# Mutational analysis of a minibinder against an SRPBCC domain protein

The target, an SRPBCC domain-containing protein from Streptomycetaceae, had the sequence: MTKPLRYTVTIAASPKQVWDTLTTSEGTKATLFGCLIESSFAVGSRVDFVGYGPDGERIVQVYGDIEVFDPLKEFTYVQHPGAAHNEKHAETSCRMAHRLTPRGDSTELELTVDQWSDGNPAYEHAASSYPESDYLKGIKAQAETLAS

The starting 93-residue minibinder was: SKLKELRKRLKELMLKIIDELFDDPDVDNEEIKELFDEYEDDEEESIEAAAKVFFALMDKMKKSKNPNAKKLYKEVKNSPLYREALFASGTLF

Co-folded model of the target and the binder:
């Protein structure tokens, strides 16, 4: 039985600097293995995390269905593996909820990961490493670089 | 196909990891056998089953005090194949 995983990290950067790390290609290139982020950011639209193969072919590495886009406050999407990586991508998912709270000169980032699909291979990996997250460590490092 | 090639490369890497861990006193060999048997029993030979076992083996290397296991952990974690497994699971943790 899967359980929601809740992460909290304090980042020595403004809410805008954390937000830009999550929502711009400069941010996602630094935190997501070089992926660009492509989206209208409209609720109900997709967000695509895109890489390019050696021949320049566009590859959606991971995609999300946006549930919340509240600038500087919340970015929430249901995340799937890209079709190039997983034939069962449509049924493999979890919800990624990023929430920002100003804390003086810093920002608190809360990530909740829940609504895990049955048999999602990412759950056991995430749960065994909890509360550590390379993803959140990368976000903190990049946002603090922007602040420096 | 690219998915078949990924599964083949993951299996080869898993076998290398299992070989390193088999003599590791910090690792329960029965758990390793159960993990790999679960993968081999998967009739679809799915990327999901391969990724599940792969990540479990990564966790055992991370927790081992054996210097050879720690070295292999770093090598695998920094490889393109680790990134491919993360994308295949739909997670970036």

The site included a hydrophobic patch around target L32 and F33, the stretch from H85 to K88, and the region from P121 to Y135. All structures and binding outcomes here were computed, not measured. Each step mutated the binder and was compared with the parent, the best design at that point.

## Helix 5 and its neighbours

Step 1 made I47Q+F87S. I47, in helix 3, had rested against target N86, and F87, in helix 5, against target F33, C35, Q61 and H85. The modelled interaction got weaker. Q47 only grazed H85, and S87 hydrogen-bonded to Q61 but reached neither F33 nor C35, suggesting that a polar bond could not repay the lost packing.

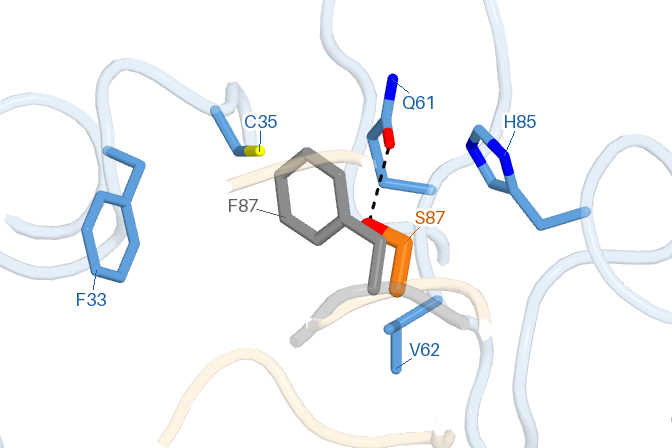
F87S beside target F33, C35, Q61 and H85, with the old side chain gray, the new one orange and target residues blue. In every panel, a dashed line is a polar contact in that particular model; a bond that most other predictions lack is treated as absent in the text.

Step 2 combined D59I+S89L+T91M. D59 had brushed target S128, S89 had lain against P121 and A122, and T91 against A122. The combination was predicted to be deleterious. Although M91 added target H125, I59 found no partner, L89 left its predecessor's contacts and the binder shifted, perhaps to accommodate the added bulk.

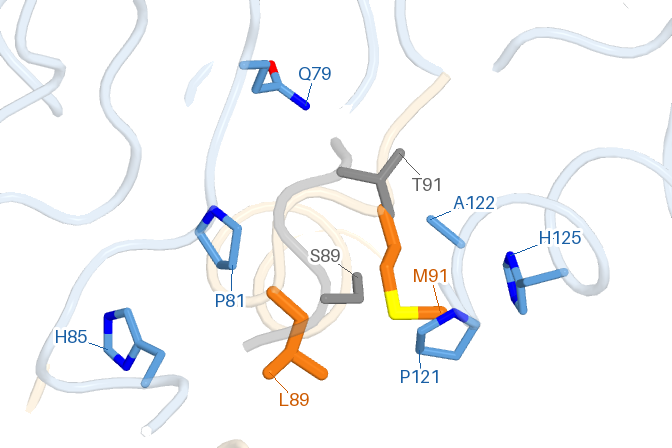
S89L and T91M near target P81, H85, P121, A122 and H125.

In step 3, K62R+L86M altered a helix 3 salt bridge to target E132 and a helix 5 contact with F33. The pair was predicted to be neutral and was not kept. R62 traded the bridge for contact with target S129, while methionine, also flexible and nonpolar, still covered F33.

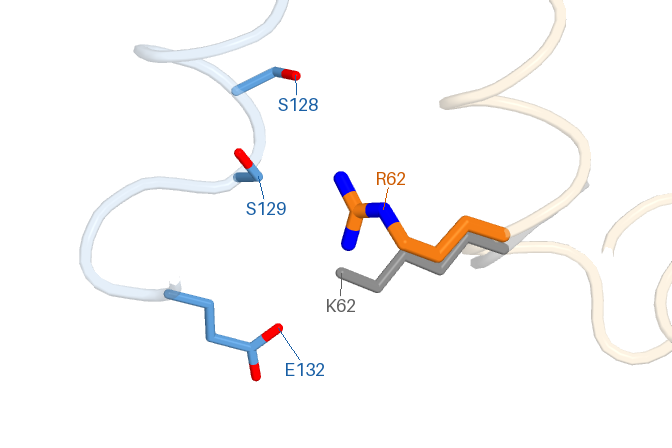
K62R with target S128, S129 and E132.

Step 4 introduced K77W+R83Q+G90V. K77, in helix 4, had paired with target D134, R83 had leaned on F33, and the G90 backbone had hydrogen-bonded to Q79. A large predicted loss followed. The binder docked differently, with W77 near target Y52, Q83 bonded to Q61 and V90 against L32 and V62. Any of the mutations might have dislodged it.

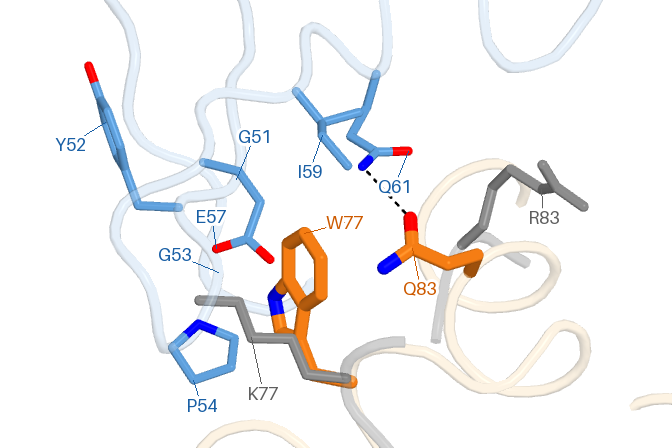
K77W and R83Q near target Y52, P54, E57, I59 and Q61, with the old binder laid onto the new pose.

Step 5, F87N+L92D, replaced the ring spanning target F33 and H85 and a C-terminal loop leucine touching L32 and F33. The modelled interaction got much weaker, and the binder could not be placed reliably. Polar side chains probably suited this hydrophobic patch poorly.

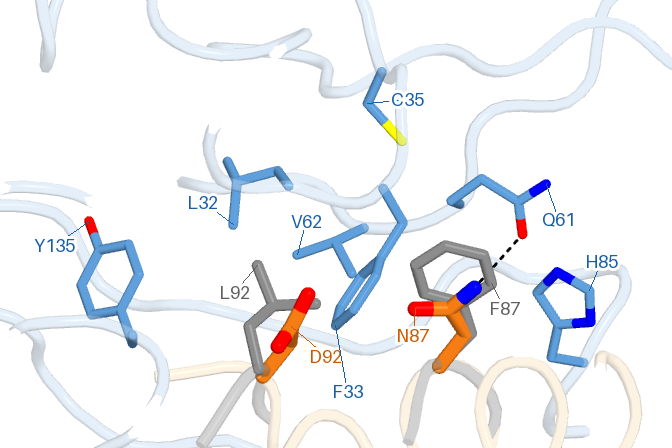
F87N and L92D among target L32, F33, C35, Q61 and H85.

## The two termini

Step 6 made L3E in helix 1, where leucine had contacted target H85 and E87. This was predicted to be beneficial and became the parent. E3 kept both contacts, added N86 and hydrogen-bonded to the E87 backbone. That bond may have outweighed the nearby negative charge of E87 and the loss of binder E84's bond to target H85.

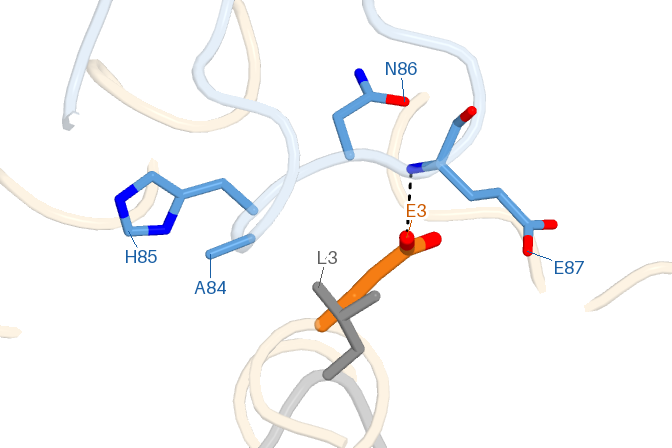
L3E beside target A84, H85, N86 and E87.

Step 7 tested F93D at the C-terminus, whose ring lay against target Y135 in this parent. The predicted loss was large, with no dependable binding arrangement. In this background, the ring may have been a necessary anchor.

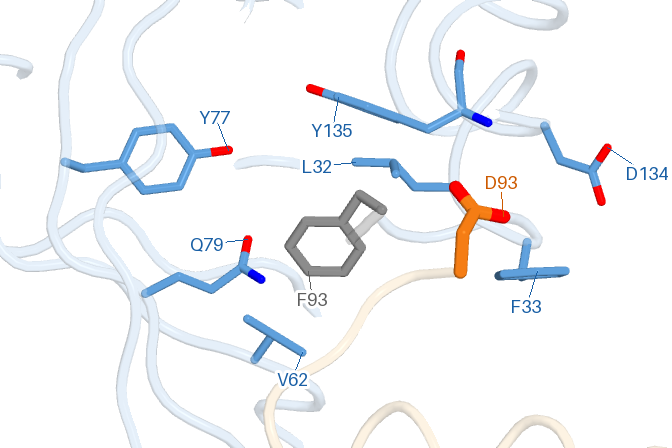
F93D near target L32, F33, D134 and Y135, with the variant laid onto the earlier design's pose.

Step 8 made E48N+F93D, also changing a helix 3 glutamate that hydrogen-bonded to target N86 and touched K88 and P121. The modelled interaction got far weaker, and placement was again uncertain. Since F93D alone had done the same, little could be inferred about E48N.

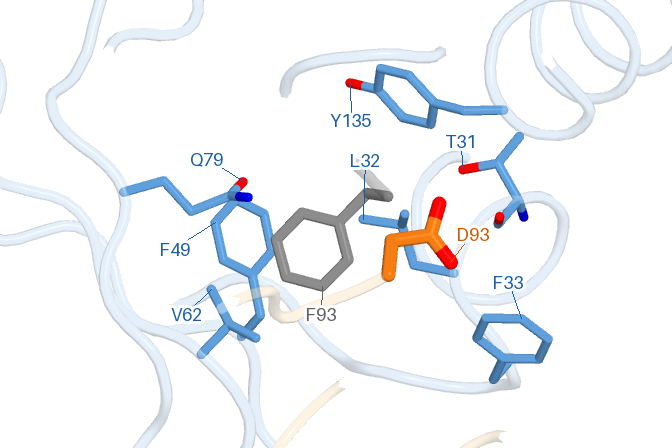
F93D near target L32, F33, V62 and Y135, with the variant laid onto the earlier design's pose.

In step 9, K2R replaced a helix 1 lysine lying against target A84 and H85. Predicted binding was essentially unchanged, so the parent stayed. R2 gained a salt bridge to target E57 and contact with I59 but left H85, apparently an even exchange.

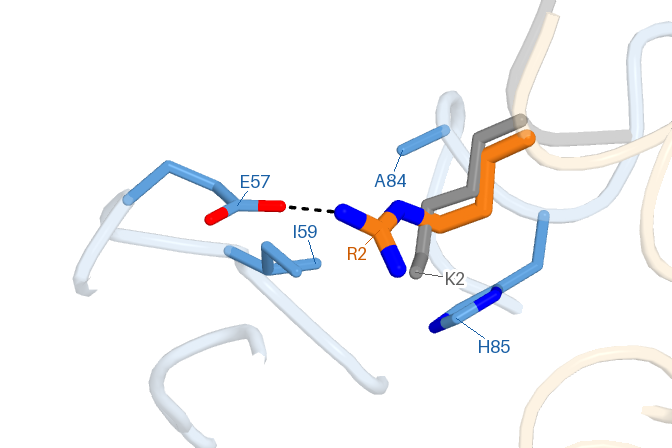
K2R with target E57, I59, A84 and H85.

## The hydrophobic patch and helix 3

Step 10 made F55Q+F87Y. F55 had rested on target H125, and F87 now touched V62 as well as its earlier partners. The pair was predicted to be strongly deleterious. Q55 hydrogen-bonded to H125, Y87 kept all but V62, and binder residues 2 and 3 left H85. Either the missing ring or the added hydroxyl could have been responsible.

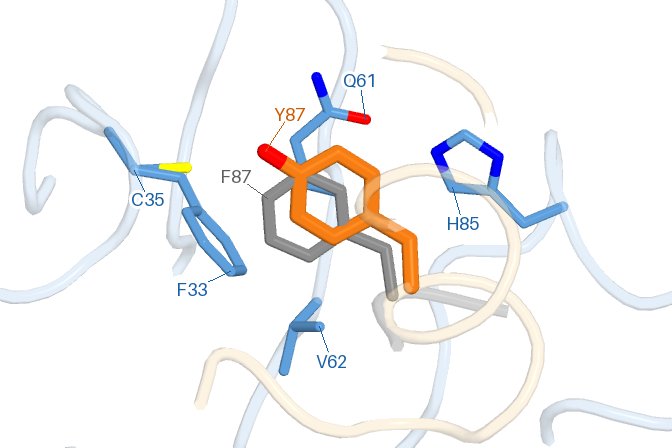
F87Y among target F33, C35, Q61, V62 and H85.

Step 11, E44V+L92I, changed a loop glutamate paired with target K88 and a leucine that in this parent only skimmed Q79. It brought a large predicted loss. I92 reached target L32, V62, Q79 and M96, but V44 had no lasting partner and the binder's N-terminus left H85. The lost salt bridge was a plausible, unisolated cause.

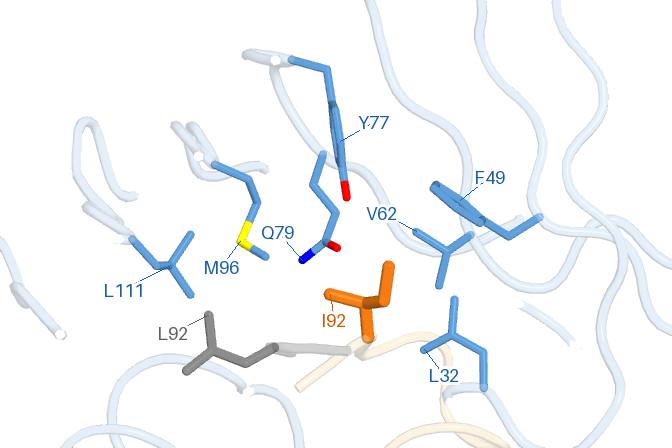
L92I near target L32, V62, Q79 and M96.

Step 12 made L86W, at the leucine against target F33. The modelled interaction weakened sharply. W86 still touched F33, but binder K2 lost target H85 and binder Y82 lost its hydrogen bond to H125. Given that methionine had been tolerated, the rigid indole was probably too bulky.

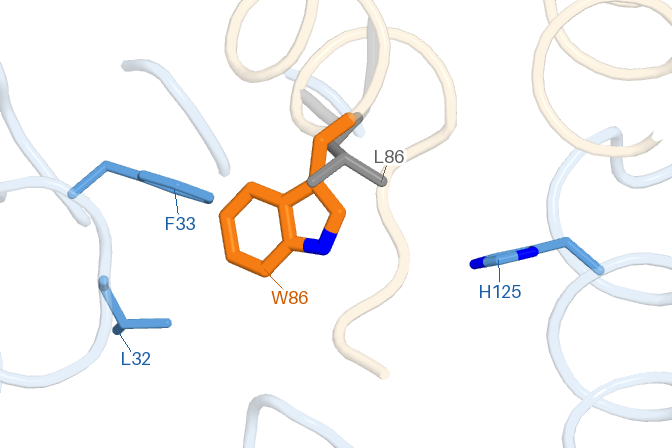
L86W with target L32, F33 and H125.

Step 13 combined K52Q+F87L, at a lysine glancing off target P121 and the ring spanning F33 to H85. A large predicted loss resulted. Q52 settled against P121, but L87 retained only Q61 and H85. Hydrophobicity without the ring's reach seemed insufficient.

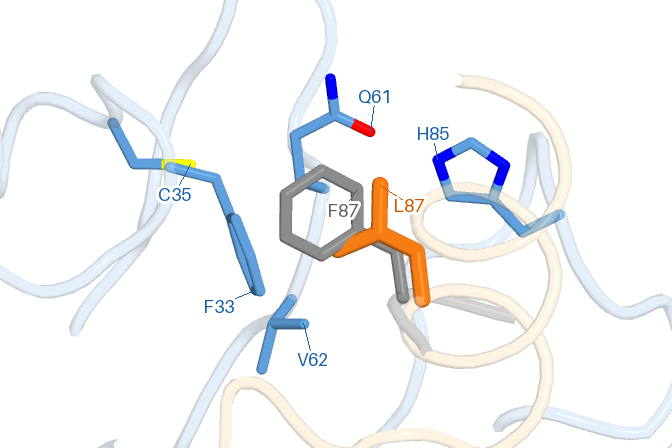
F87L among target F33, C35, Q61, V62 and H85.

Step 14 introduced A51L+Y82H+L92F. A51 had touched target P121, Y82 had hydrogen-bonded to H125, and L92 had skimmed Q79. The modelled interaction got stronger, and all three were carried forward. L51 stayed on P121 and H82 lost contact, while F92 nestled among target L32, F33, F49, V62, Q79 and Y135. Filling that pocket was the likeliest explanation, though it was not tested alone.

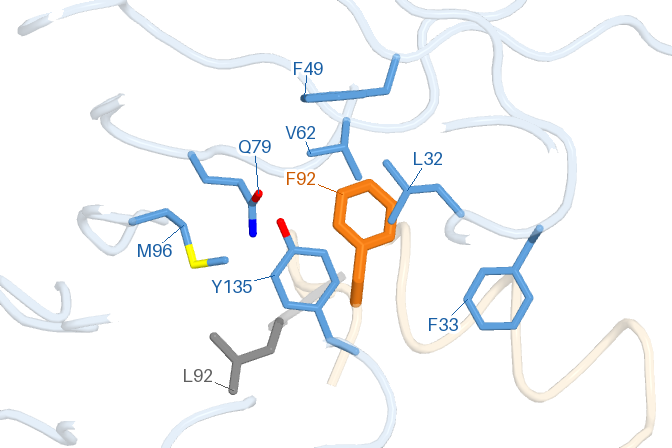
L92F among target L32, F33, F49, V62, Q79 and Y135.

Step 15, K2W+F87S, changed the lysine beside target A84 and H85 together with the helix 5 phenylalanine. It was predicted to be strongly deleterious. W2 found no partner, S87 scarcely reached H85 and the binder shifted, consistent with F87 helping to hold it in place.

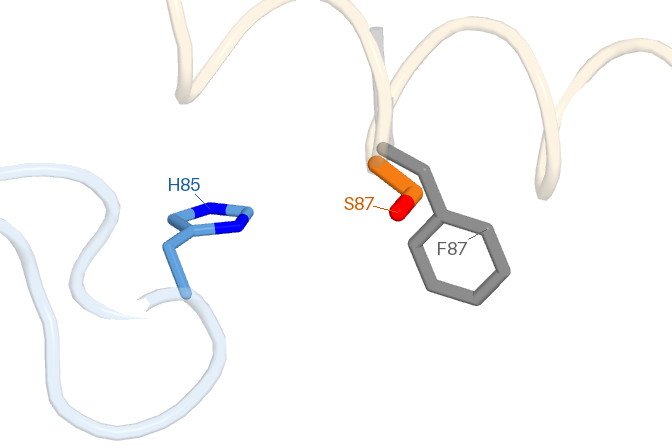
F87S beside target H85, with the old binder laid onto the new pose.

Step 16 made L51Q+K63E in helix 3, where L51 contacted target P121 and K63 now hydrogen-bonded to S128. The predicted loss was large. Q51 remained against P121, but E63 disengaged. Polarity beside the proline or charge reversal near target E132 may have contributed.

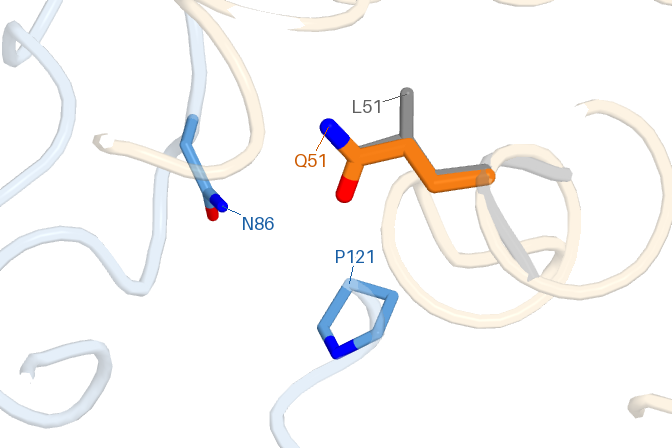
L51Q with target N86 and P121.

## The binder's loops

Step 17 made S89A+F93D. S89 had lightly touched target P81, T92 and N120 to A122, while F93 in this parent lay among M96, L111, V113, A126 and Y135. The result was a predicted gain, and this became the parent. A89 kept the same light contacts. D93 hydrogen-bonded to target S133 and the backbone of D134 and Y135, despite D134's like charge. Unlike in steps 7 and 8, F92 was present and may have anchored the tail, though S89A or the other inherited mutations could also have mattered.

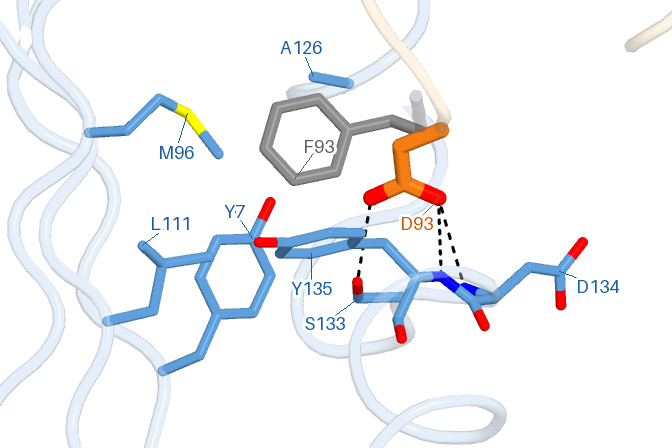
F93D near target M96, L111, S133, D134 and Y135.

Step 18 tested S46D at a loop serine with no regular target partner. It was predicted to be neutral and was not retained. D46 formed a salt bridge with target K88 while binder E44 lost its own, so one acid apparently just replaced the other.

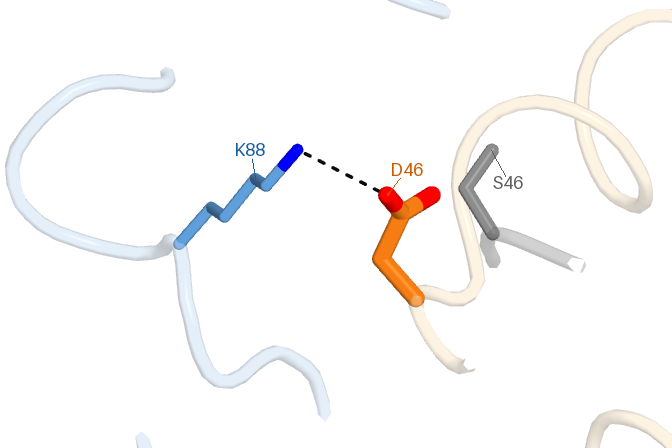
S46D with target K88.

## What the target wants from a binder

The best design was that of step 17, carrying L3E+A51L+Y82H+S89A+F92 in place of L92, together with F93D. Its modelled interaction was far stronger than the starting design's, and its interface was confidently predicted. Its sequence was: SKEKELRKRLKELMLKIIDELFDDPDVDNEEIKELFDEYEDDEEESIEAALKVFFALMDKMKKSKNPNAKKLYKEVKNSPLHREALFAAGTFD

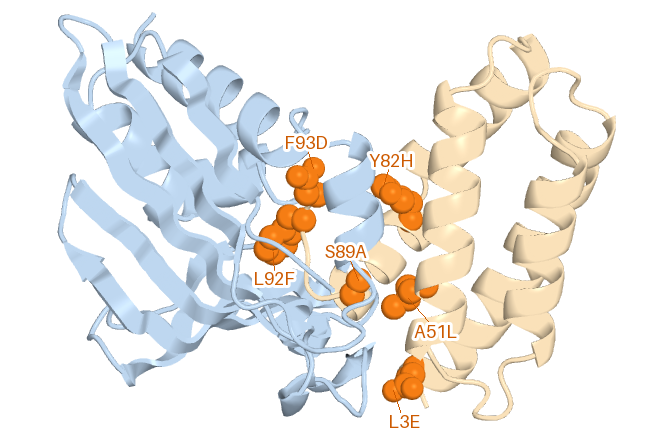
The whole final complex, with the target pale blue, the binder pale orange and side chains that differ from the start as orange spheres.

The predictions favored phenylalanines at binder positions 87 and 92, covering the target surface around L32, F33 and V62. Every replacement of F87 accompanied a predicted loss, though always alongside another mutation. Position 86 suited leucine or methionine, but not tryptophan.

Around this core, the preferred design kept L51 against target P121 and F55 against H125. It used E3 and E48 to hydrogen-bond along target N86 and E87, and one acid to pair with K88, with no benefit from a second. Position 2 accepted lysine or arginine, while a small residue at 89 and glycine at 90 were the safer choices.

The predictions argued against polar residues in the hydrophobic patch and against bulk at 86. Aspartate at 93 was favored only in the background containing F92 and A89, so the tail is best designed as a unit that keeps an aromatic anchor.